Case Study: A Minibinder on the Strand and Helix Face of a Ubiquitin-Like Domain

The target is a ubiquitin-like domain-containing protein from Betulaceae, the birch family; the chain shown may be one domain of it. Both the structures and the binding effects described here come from computation, not from measurement.

Target sequence: MAITIRRLGYPFKLKIPVVAKIVDIKIQLEKMIGLSPNKMDLTYNEEVLRDELTVLDYQITPATTLIAYHKILIWIKADPVHLCSLLVRDVTVGQVKEILRAEFGLDVENKRLQFPRGHNLIDRCYLSAYRVDEESELYLV

The binder is a minibinder of 84 residues.

Starting sequence: MRGIEARLRSPDEADILFPLAGGRRGRITLRRVIRPDLEGRPRILFIATTRDISPADFATVEEVAKAIARRLSEHHIHLRYLPQ

Predicted complex (target, then binder):
Amino acid sequence: MAITIRRLGYPFKLKIPVVAKIVDIKIQLEKMIGLSPNKMDLTYNEEVLRDELTVLDYQITPATTLIAYHKILIWIKADPVHLCSLLVRDVTVGQVKEILRAEFGLDVENKRLQFPRGHNLIDRCYLSAYRVDEESELYLV
Amino acid sequence: MRGIEARLRSPDEADILFPLAGGRRGRITLRRVIRPDLEGRPRILFIATTRDISPADFATVEEVAKAIARRLSEHHIHLRYLPQ
């Protein structure tokens, strides 16, 4: 069946088997936009679709439009004893801190993220506002 | 990162050996664990630990840890330096 995927407002049409896994859709989309499947979230109604599930599991039809988001790999350094890798969409600074607390068990209360070192980031602001990109190093101080 | 060697210790644990200055070898022990994410979904986290690393070697250890993380890029990695 043919489905529509939007990225950065641009529609892409893909022909997929009705039994396709979400990862199979990402593999086809990679050929069109150059993003590897592990650097991509596909969403429907703001739900991130799981790679191992199928088009049928999510009841995706030809009328369905999915949204593709790019993810970046960033580094968080909490000197001198911690280096964390995160694979994230363009989220807020506060959301990064919450990931560090919840998934990594780091103490983030009363701490600030910096990028570059010495330049405090504001929790409500998006990473893109600070030009955080692939392989950026942030500091939790 | 030339000279990097992986030695499996168990299904969920491996030692990553790599050269340091002066003919020495560093070791990162990589352990696979499953942790809930913010939404309670199971997610793989790799915990990487190293010990007995002098400050002069931190940059090399960091570069090795980043190389590991890039290879495992679908997963989060937490590197911890144990005290000397």
């Amino acid at each position: 069946m043919a489905i529509t995927i939007r990225r950065l407002g641009y529609p892409f049409k893909l022909k997929i088997p009705v039994v396709a896994k979400i990862v199979d859709i990402k593999i086809q989309l990679e050929k069109m936009i150059g993003l590897s499947p592990n650097k991509m979230d596909l969403t429907y109604n703001e739900e991130v679709l799981r790679d191992e599930l199928t088009v049928l599991d999510y009841q995706i039809t030809p009328a369905t439009t999915l949204i593709a988001y790019h993810k970046i790999l960033i580094w968080i350094k909490a000197d001198p004893v911690h280096l964390c890798s995160l694979l994230v969409r363009d989220v807020t600074v506060g959301q990064v801190k919450e990931i560090l607390r919840a998934e990594f068990g780091l103490d983030v209360e009363n701490k600030r993220l910096q990028f570059p070192r010495g330049h405090n980031l504001i929790d409500r602001c998006y990473l893109s506002a600070y030009r955080v990109d692939e392989e950026s190093e942030l500091y939790l101080v | 990162m030339r000279g990097i060697e992986a030695r499996l210790r168990s299904p969920d644990e491996a030692d990553i050996l790599f050269p340091l200055a002066g003919g020495r070898r560093g070791r990162i022990t990589l352990r696979r664990v499953i942790r809930p994410d913010l939404e309670g979904r199971p997610r793989i986290l790799f915990i990487a630990t190293t010990r007995d690393i002098s400050p002069a070697d931190f940059a090399t250890v960091e570069e090795v840890a980043k190389a590991i993380a890039r290879r495992l890029s679908e997963h989060h990695i937490h590197l911890r330096y144990l005290p000397q």

The starting design meets the target in three places. The binder's helix 1 lies over target strands, where Lys66, Ala69 and Arg70 cover the target's Trp75. Lys66 and Arg70 also form salt bridges with the target's Glu137 and Glu135, and the binder's Glu62 forms one with the target's Lys77. The binder's strand 5 pairs with a target strand, backbone to backbone, through Ile77, Leu79 and Tyr81. Finally, the binder's Leu38 and Leu45 rest against Glu98 and Phe104 of a target helix. Each step below is compared with the parent sequence, the best design so far.

Step 1. Lys66Glu + Ser73Thr + Glu74Val is predicted to bind far worse, and the parent sequence stays unchanged. In the parent, the binder's Lys66 covers the target's Trp75 and pairs with Glu137, Ser73 hydrogen-bonds to the target's Asn38, and Glu74 only grazes Leu87. The mutant has no reliably modelled pose, so its new contacts cannot be read. Placing a negative charge near the target's Glu137 is a plausible contributor, but the three mutations are not separated.

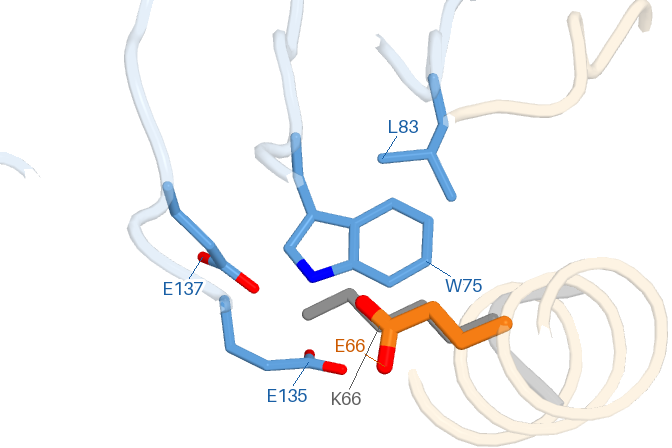
Lys66Glu laid onto the earlier pose, with the old side chain gray, the new one orange and the target's Trp75, Leu83, Glu135 and Glu137 blue. Here and below, any dashes link polar atoms that lie close in one sampled model; the text goes by what most predictions agree on, which may be fewer bonds.

Step 2. Leu45Lys + Lys66Glu + His76Tyr is also predicted to bind far worse, so nothing is carried forward. Leu45 of the binder sits against the target's Phe104. His76, in a binder loop, touches the target's Leu86 and Phe104 and hydrogen-bonds to Glu103 and to the backbone of Leu87. No dependable pose shows what replaces these contacts. Lysine at 45 may suit the greasy surface of Phe104 poorly, though any of the three mutations could be responsible.

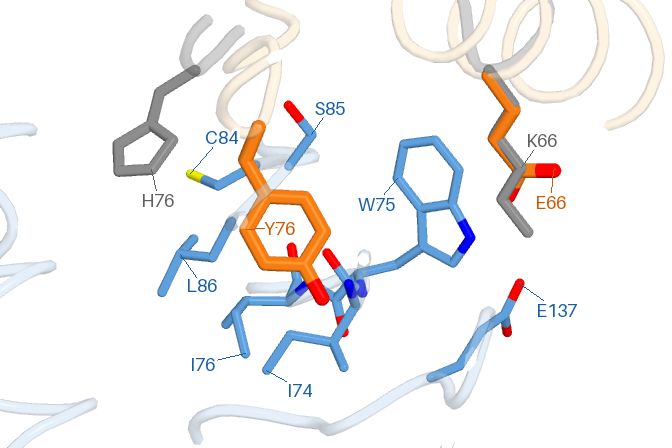
His76Tyr and Lys66Glu laid onto the earlier pose, with the target's Trp75, Leu86 and Glu137 among the residues drawn.

Step 3. With Glu62Met + Lys66Glu + Ser73Asp, the prediction is again far worse binding, and the parent sequence stands. The binder's Glu62 bridges to the target's Lys77 while sitting close to Glu137, a like charge. Methionine cannot form that salt bridge, and glutamate at 66 cannot form the one with Glu137. Losing both charge pairs may hurt, but the model gives no trustworthy interface to confirm it, and Ser73Asp changes at the same time.

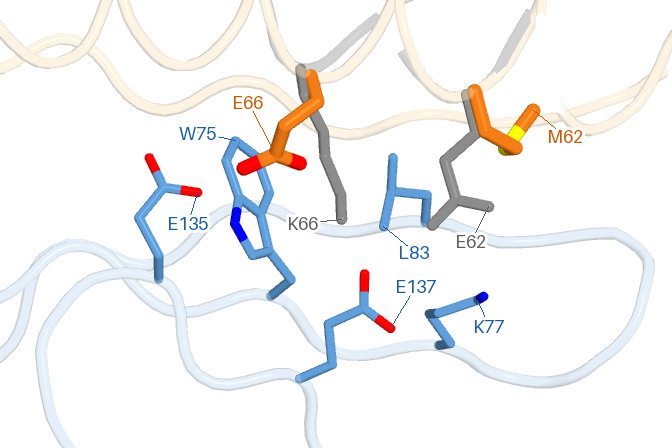
Glu62Met and Lys66Glu laid onto the earlier pose, with the target's Trp75, Lys77, Leu83, Glu135 and Glu137.

Step 4. Lys66Ile, made alone, is predicted to bind far worse and is not kept. Here the effect belongs to position 66 itself. Isoleucine is hydrophobic and could in principle still sit near the target's Trp75, but it has no charge to offer Glu137. The loss of that charge is the likely reason, although the mutant's own contacts remain unresolved.

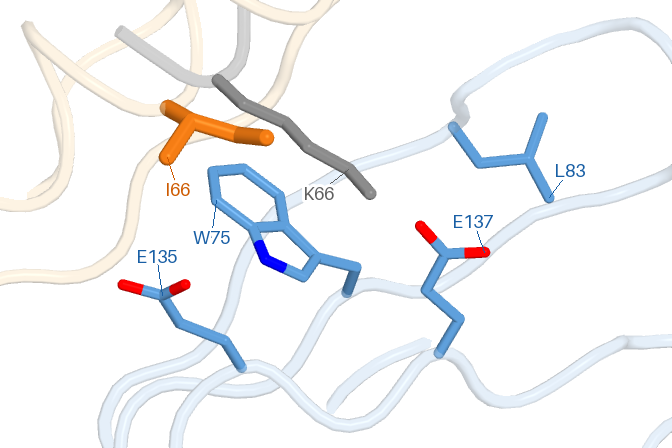
Lys66Ile on the binder's helix 1, with the target's Trp75, Leu83, Glu135 and Glu137.

Step 5. Glu62Leu is predicted to bind worse, leaving the parent sequence in place. The new leucine rests on the target's Leu83, and the binder's Leu38 gains a contact with Ile99. The mutation also removes the like charge near the target's Glu137. Against these gains stands the lost salt bridge with Lys77, which probably matters more.

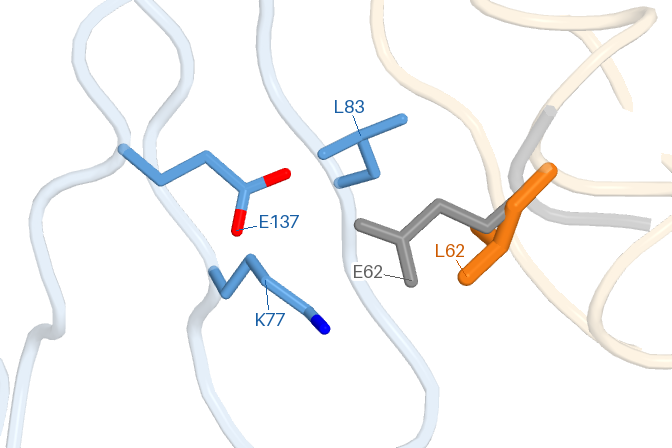
Glu62Leu on the binder's helix 1, with the target's Lys77, Leu83 and Glu137.

Step 6. His78Arg is predicted to bind better, and it becomes part of the parent sequence. In strand 5 of the binder, His78 hydrogen-bonds to the target's His82 and touches His82, Cys84 and Phe104. Arg78 gives up the contacts with His82 and Cys84, stays against Phe104 and forms a salt bridge with the target's Glu103. That new charge pair is the likely source of the gain.

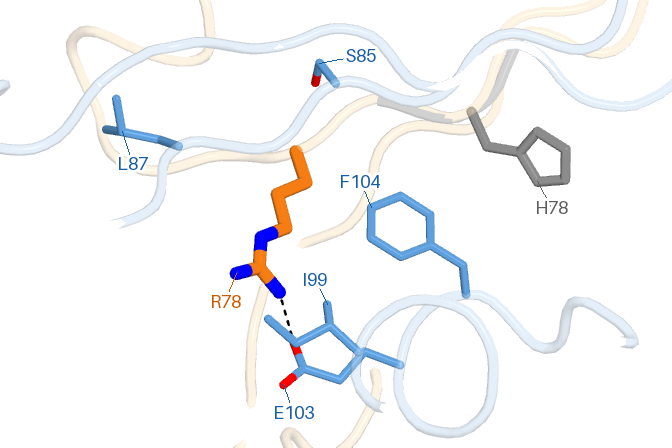
His78Arg on the binder's strand 5, with the old binder laid onto the new pose and the target's Ser85, Leu87, Ile99, Glu103 and Phe104.

Step 7. Arg70Gln + Glu74Arg + Arg78Leu is predicted to bind far worse, so Arg78 remains in the parent sequence. Gln70 keeps a hydrogen bond to the target's Glu135 but loses the salt bridge and the cover over Trp75. Arg74 gives up the contact with Asn38 for a faint one with Leu87. Leu78 touches the target's His82 and Phe104 but cannot pair with Glu103. Two salt bridges disappear together, a likely cause that cannot be divided among the mutations.

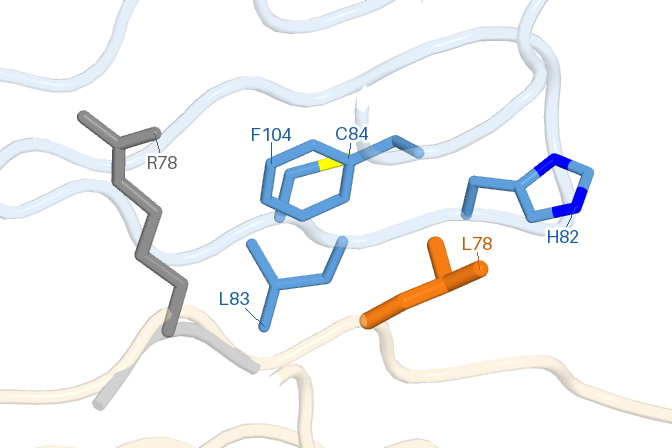
Arg78Leu on the binder's strand 5, with the old binder laid onto the new pose and the target's His82, Leu83, Cys84 and Phe104.

Step 8. Leu17Val + Arg24Tyr + Glu62Thr is predicted to bind worse; the parent sequence is retained. Positions 17 and 24 have no steady contact with the target before or after. Thr62 touches the target's His82 but, being uncharged, loses the salt bridge with Lys77. Elsewhere the binder's Leu38, Arg43 and Phe58 gain contacts with the target's Ile99, Glu103 and Pro80. The lost charge pair may outweigh them, though the other two mutations could also play a part.

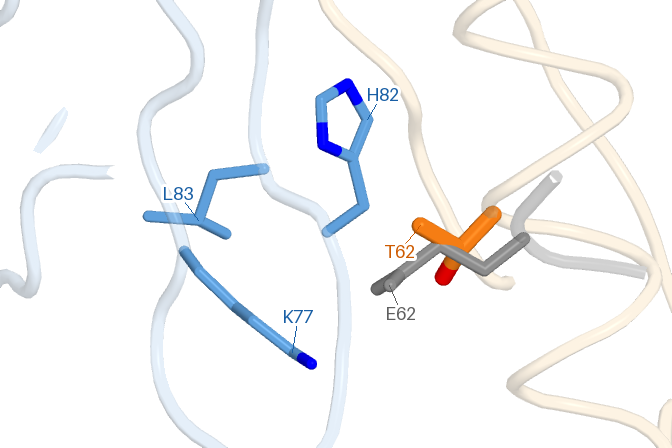
Glu62Thr on the binder's helix 1, with the target's Lys77, His82 and Leu83.

Step 9. Arg80Gln, on its own, is predicted to bind worse and is set aside. In the parent, the binder's Arg80 touches and hydrogen-bonds to the target's His82, and its side chain also reaches the backbone of Phe104. Gln80 keeps only the touch on His82, while the binder's Arg35 gains a hydrogen bond to the backbone of Ala102. The shorter glutamine probably reaches fewer partners here.

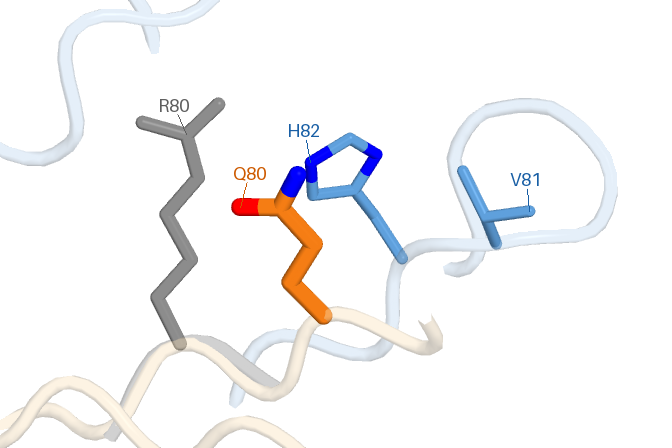
Arg80Gln on the binder's strand 5, with the old binder laid onto the new pose and the target's Val81 and His82.

Step 10. Arg41Lys + Leu45Gly + Ser73Gly is predicted to bind far worse, with no change to the parent sequence. Arg41 has only a marginal contact with the target's Val48, and Ser73 only light ones with Asn38, Leu73 and Leu87. Leu45 is the more substantial of the three, resting on the target's Phe104. Glycine has no side chain to fill that place, which may contribute. The mutant's pose is too uncertain to settle the matter.

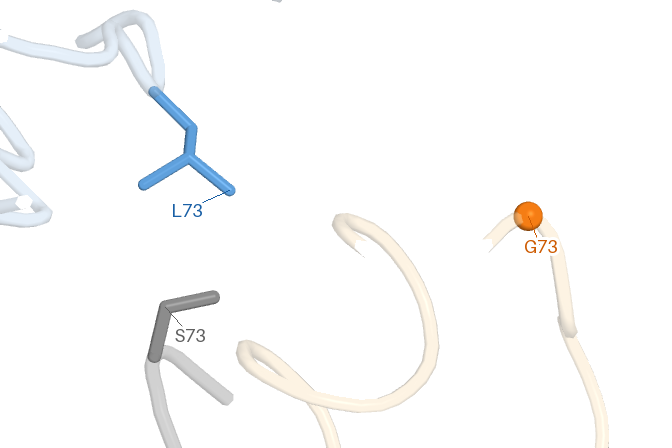
Ser73Gly laid onto the earlier pose, with the target's Leu73.

Step 11. Glu62Asp is predicted to bind worse, and the parent keeps its glutamate. Asp62 still bridges to the target's Lys77 and still sits near the like charge of Glu137. The one listed loss is elsewhere, where the binder's Glu74 no longer touches Asn38. The contacts therefore explain little; aspartate's shorter side chain may simply hold Lys77 less well.

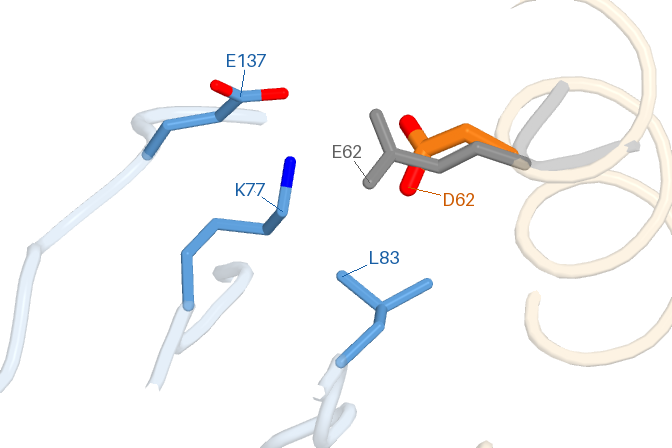
Glu62Asp on the binder's helix 1, with the target's Lys77, Leu83 and Glu137.

Step 12. Ala59Asp + His76Asp + Arg80Gln is predicted to bind better, and all three mutations join Arg78 in the parent sequence. Gln80 now lies against the target's Cys84 and Phe104 and hydrogen-bonds to the backbone of Phe104. Asp59 has no steady target contact. Asp76 trades a contact with Asn38 for slight ones with Lys71 and Leu87, and Glu74 loses its touch on Asn38. Arg80Gln alone is predicted to be worse, so the gain depends on one or both companions, but the contacts do not show how.

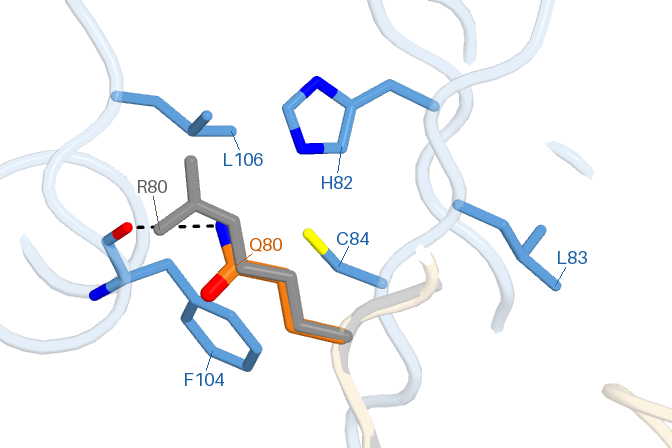
Arg80Gln on the binder's strand 5, with the target's His82, Leu83, Cys84, Phe104 and Leu106.

Step 13. Arg70Lys is predicted to bind about as well as the parent sequence, which is left as it is. Lys70 still covers the target's Trp75 and still forms the salt bridge with Glu135. Both side chains are long and positively charged, which probably explains why the exchange makes so little difference.

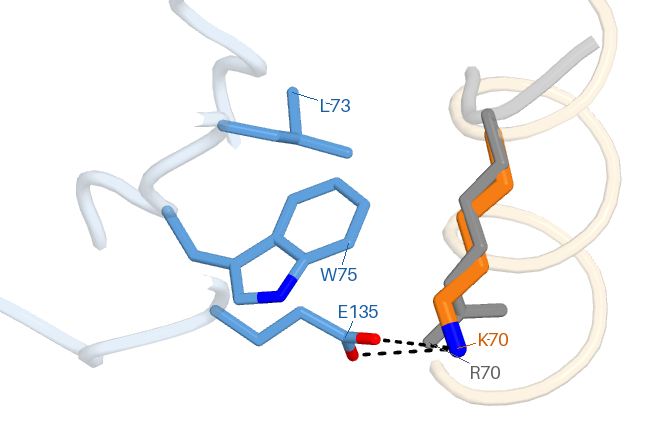
Arg70Lys on the binder's helix 1, with the target's Leu73, Trp75 and Glu135.

Step 14. Leu45Glu is predicted to bind far worse, and Leu45 stays. This single mutation tests the position that rests on the target's Phe104. A charged carboxylate is a poor substitute for a hydrophobic side chain against an aromatic ring, the likely reason for the loss. The mutant's own contacts cannot be read with confidence.

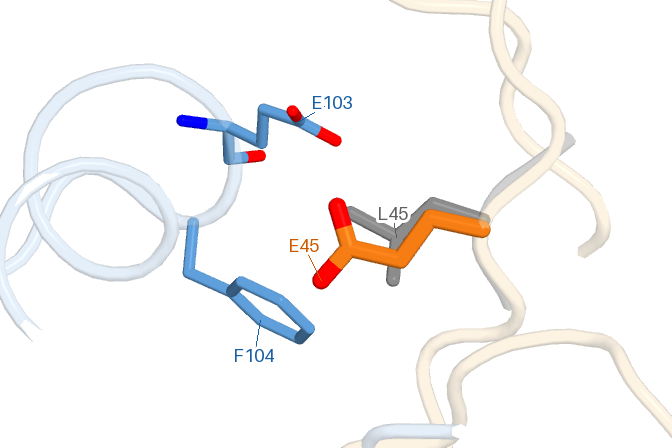
Leu45Glu laid onto the earlier pose, with the target's Glu103 and Phe104.

Step 15. Lys66Val is predicted to bind far worse and is rejected. In the current parent, the binder's Lys66 covers the target's Trp75 and Leu83 and bridges to Glu137. Valine is both shorter and uncharged, so it cannot replace the salt bridge. That is the probable cause, although no firm pose is available for the mutant.

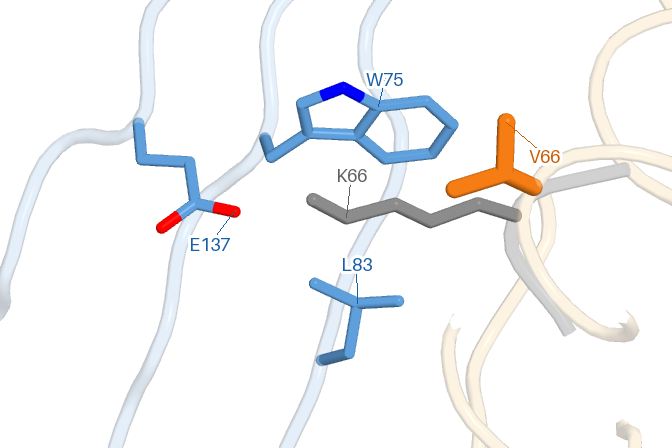
Lys66Val laid onto the earlier pose, with the target's Trp75, Leu83 and Glu137.

Step 16. Glu74Pro + Leu82Phe + Pro83Ile is predicted to bind worse, so the parent sequence is kept. The contacts do not explain this. Pro74 touches the target's Asn38, Phe82 stays on His82, and Ile83 stays on Val81 while adding a backbone pairing with it. The binder's Arg78 and Gln80 gain contacts with Leu87 and His82 as well. Proline generally fits poorly within a helix, which may be part of the cost.

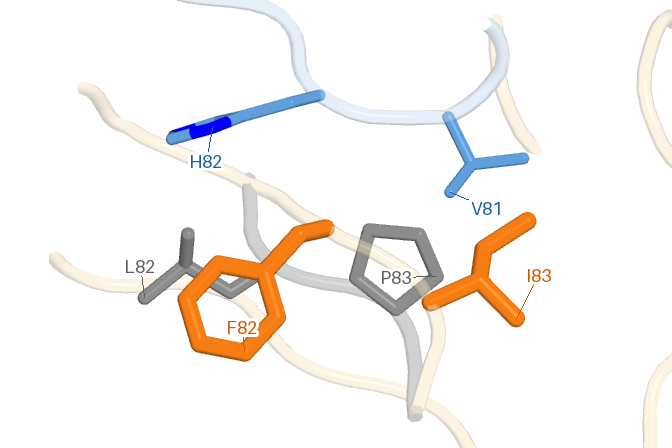
Pro83Ile and Leu82Phe on the binder's strand 5, with the target's Val81 and His82.

Step 17. Lys66Asp + Asp76Gln + Leu82Met is predicted to bind far worse, and none of it is adopted. Lys66 again loses its positive charge, this time to an acid facing the target's Glu137. Asp76 has only slight contacts to lose, and Leu82 rests on the target's His82. Repulsion at 66 is a reasonable inference, but the mutations come together and the pose is unreliable.

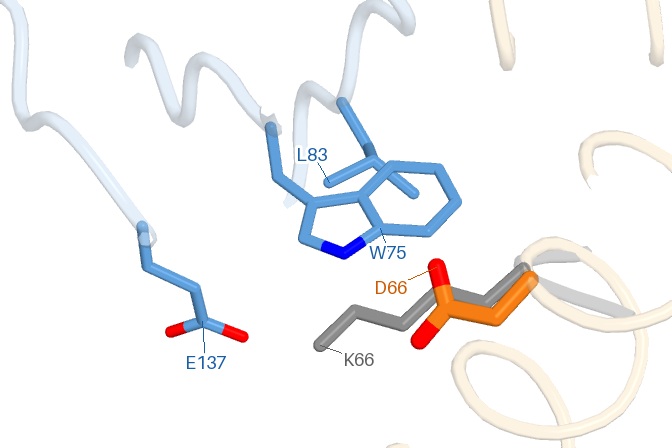
Lys66Asp laid onto the earlier pose, with the target's Trp75, Leu83 and Glu137.

The best design overall is therefore the parent sequence from step 12, which differs from the start by Ala59Asp, His76Asp, His78Arg and Arg80Gln. It is predicted to bind far better than the starting design.

Final sequence: MRGIEARLRSPDEADILFPLAGGRRGRITLRRVIRPDLEGRPRILFIATTRDISPADFDTVEEVAKAIARRLSEHDIRLQYLPQ

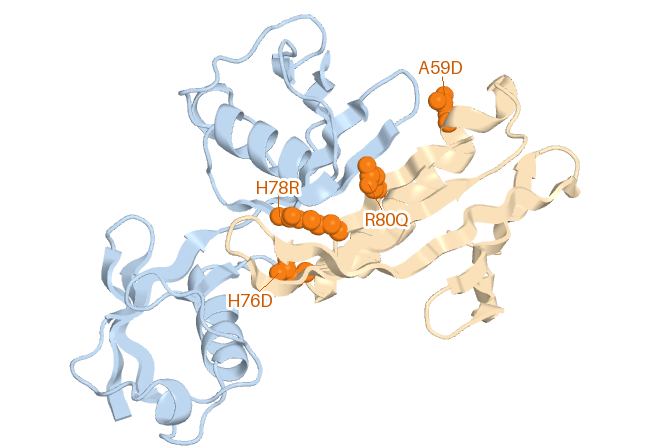
The whole final complex, with the target pale blue, the binder pale orange and the side chains that differ from the start shown as orange spheres.

In this final model, the binder's strand 5 pairs two target residues along from its starting partners: Leu79 now meets Ser85, and Tyr81 meets Leu83.

What this target wants from a binder is, first, a helix whose charges match its own. At position 66 the predictions favor lysine, which covers the target's Trp75 and answers Glu137. Isoleucine and valine each fail there alone, and both acids fail in combinations. At position 70 they favor a long positive side chain facing Glu135, with arginine and lysine about equal; glutamine appears only in a losing combination. At position 62 they favor glutamate opposite Lys77. Leucine and even aspartate are worse alone, while methionine and threonine lose in company.

Against the target's helix, the predictions favor leucine at position 45, on Phe104. Glutamate fails there alone, and lysine and glycine fail alongside other mutations. At position 78 they favor arginine over histidine, since it can pair with Glu103 and still touch Phe104; leucine there is tested only in a losing combination.

Other positions call for caution. Glutamine at 80 is unfavorable alone yet belongs to the best design, so its value depends on its neighbors. The separate roles of Asp59 and Asp76 are unresolved, as are the effects of changes at 73, 74, 82 and 83. Above all, the predictions favor avoiding the loss of positive charge at 66 and of the hydrophobic side chain at 45.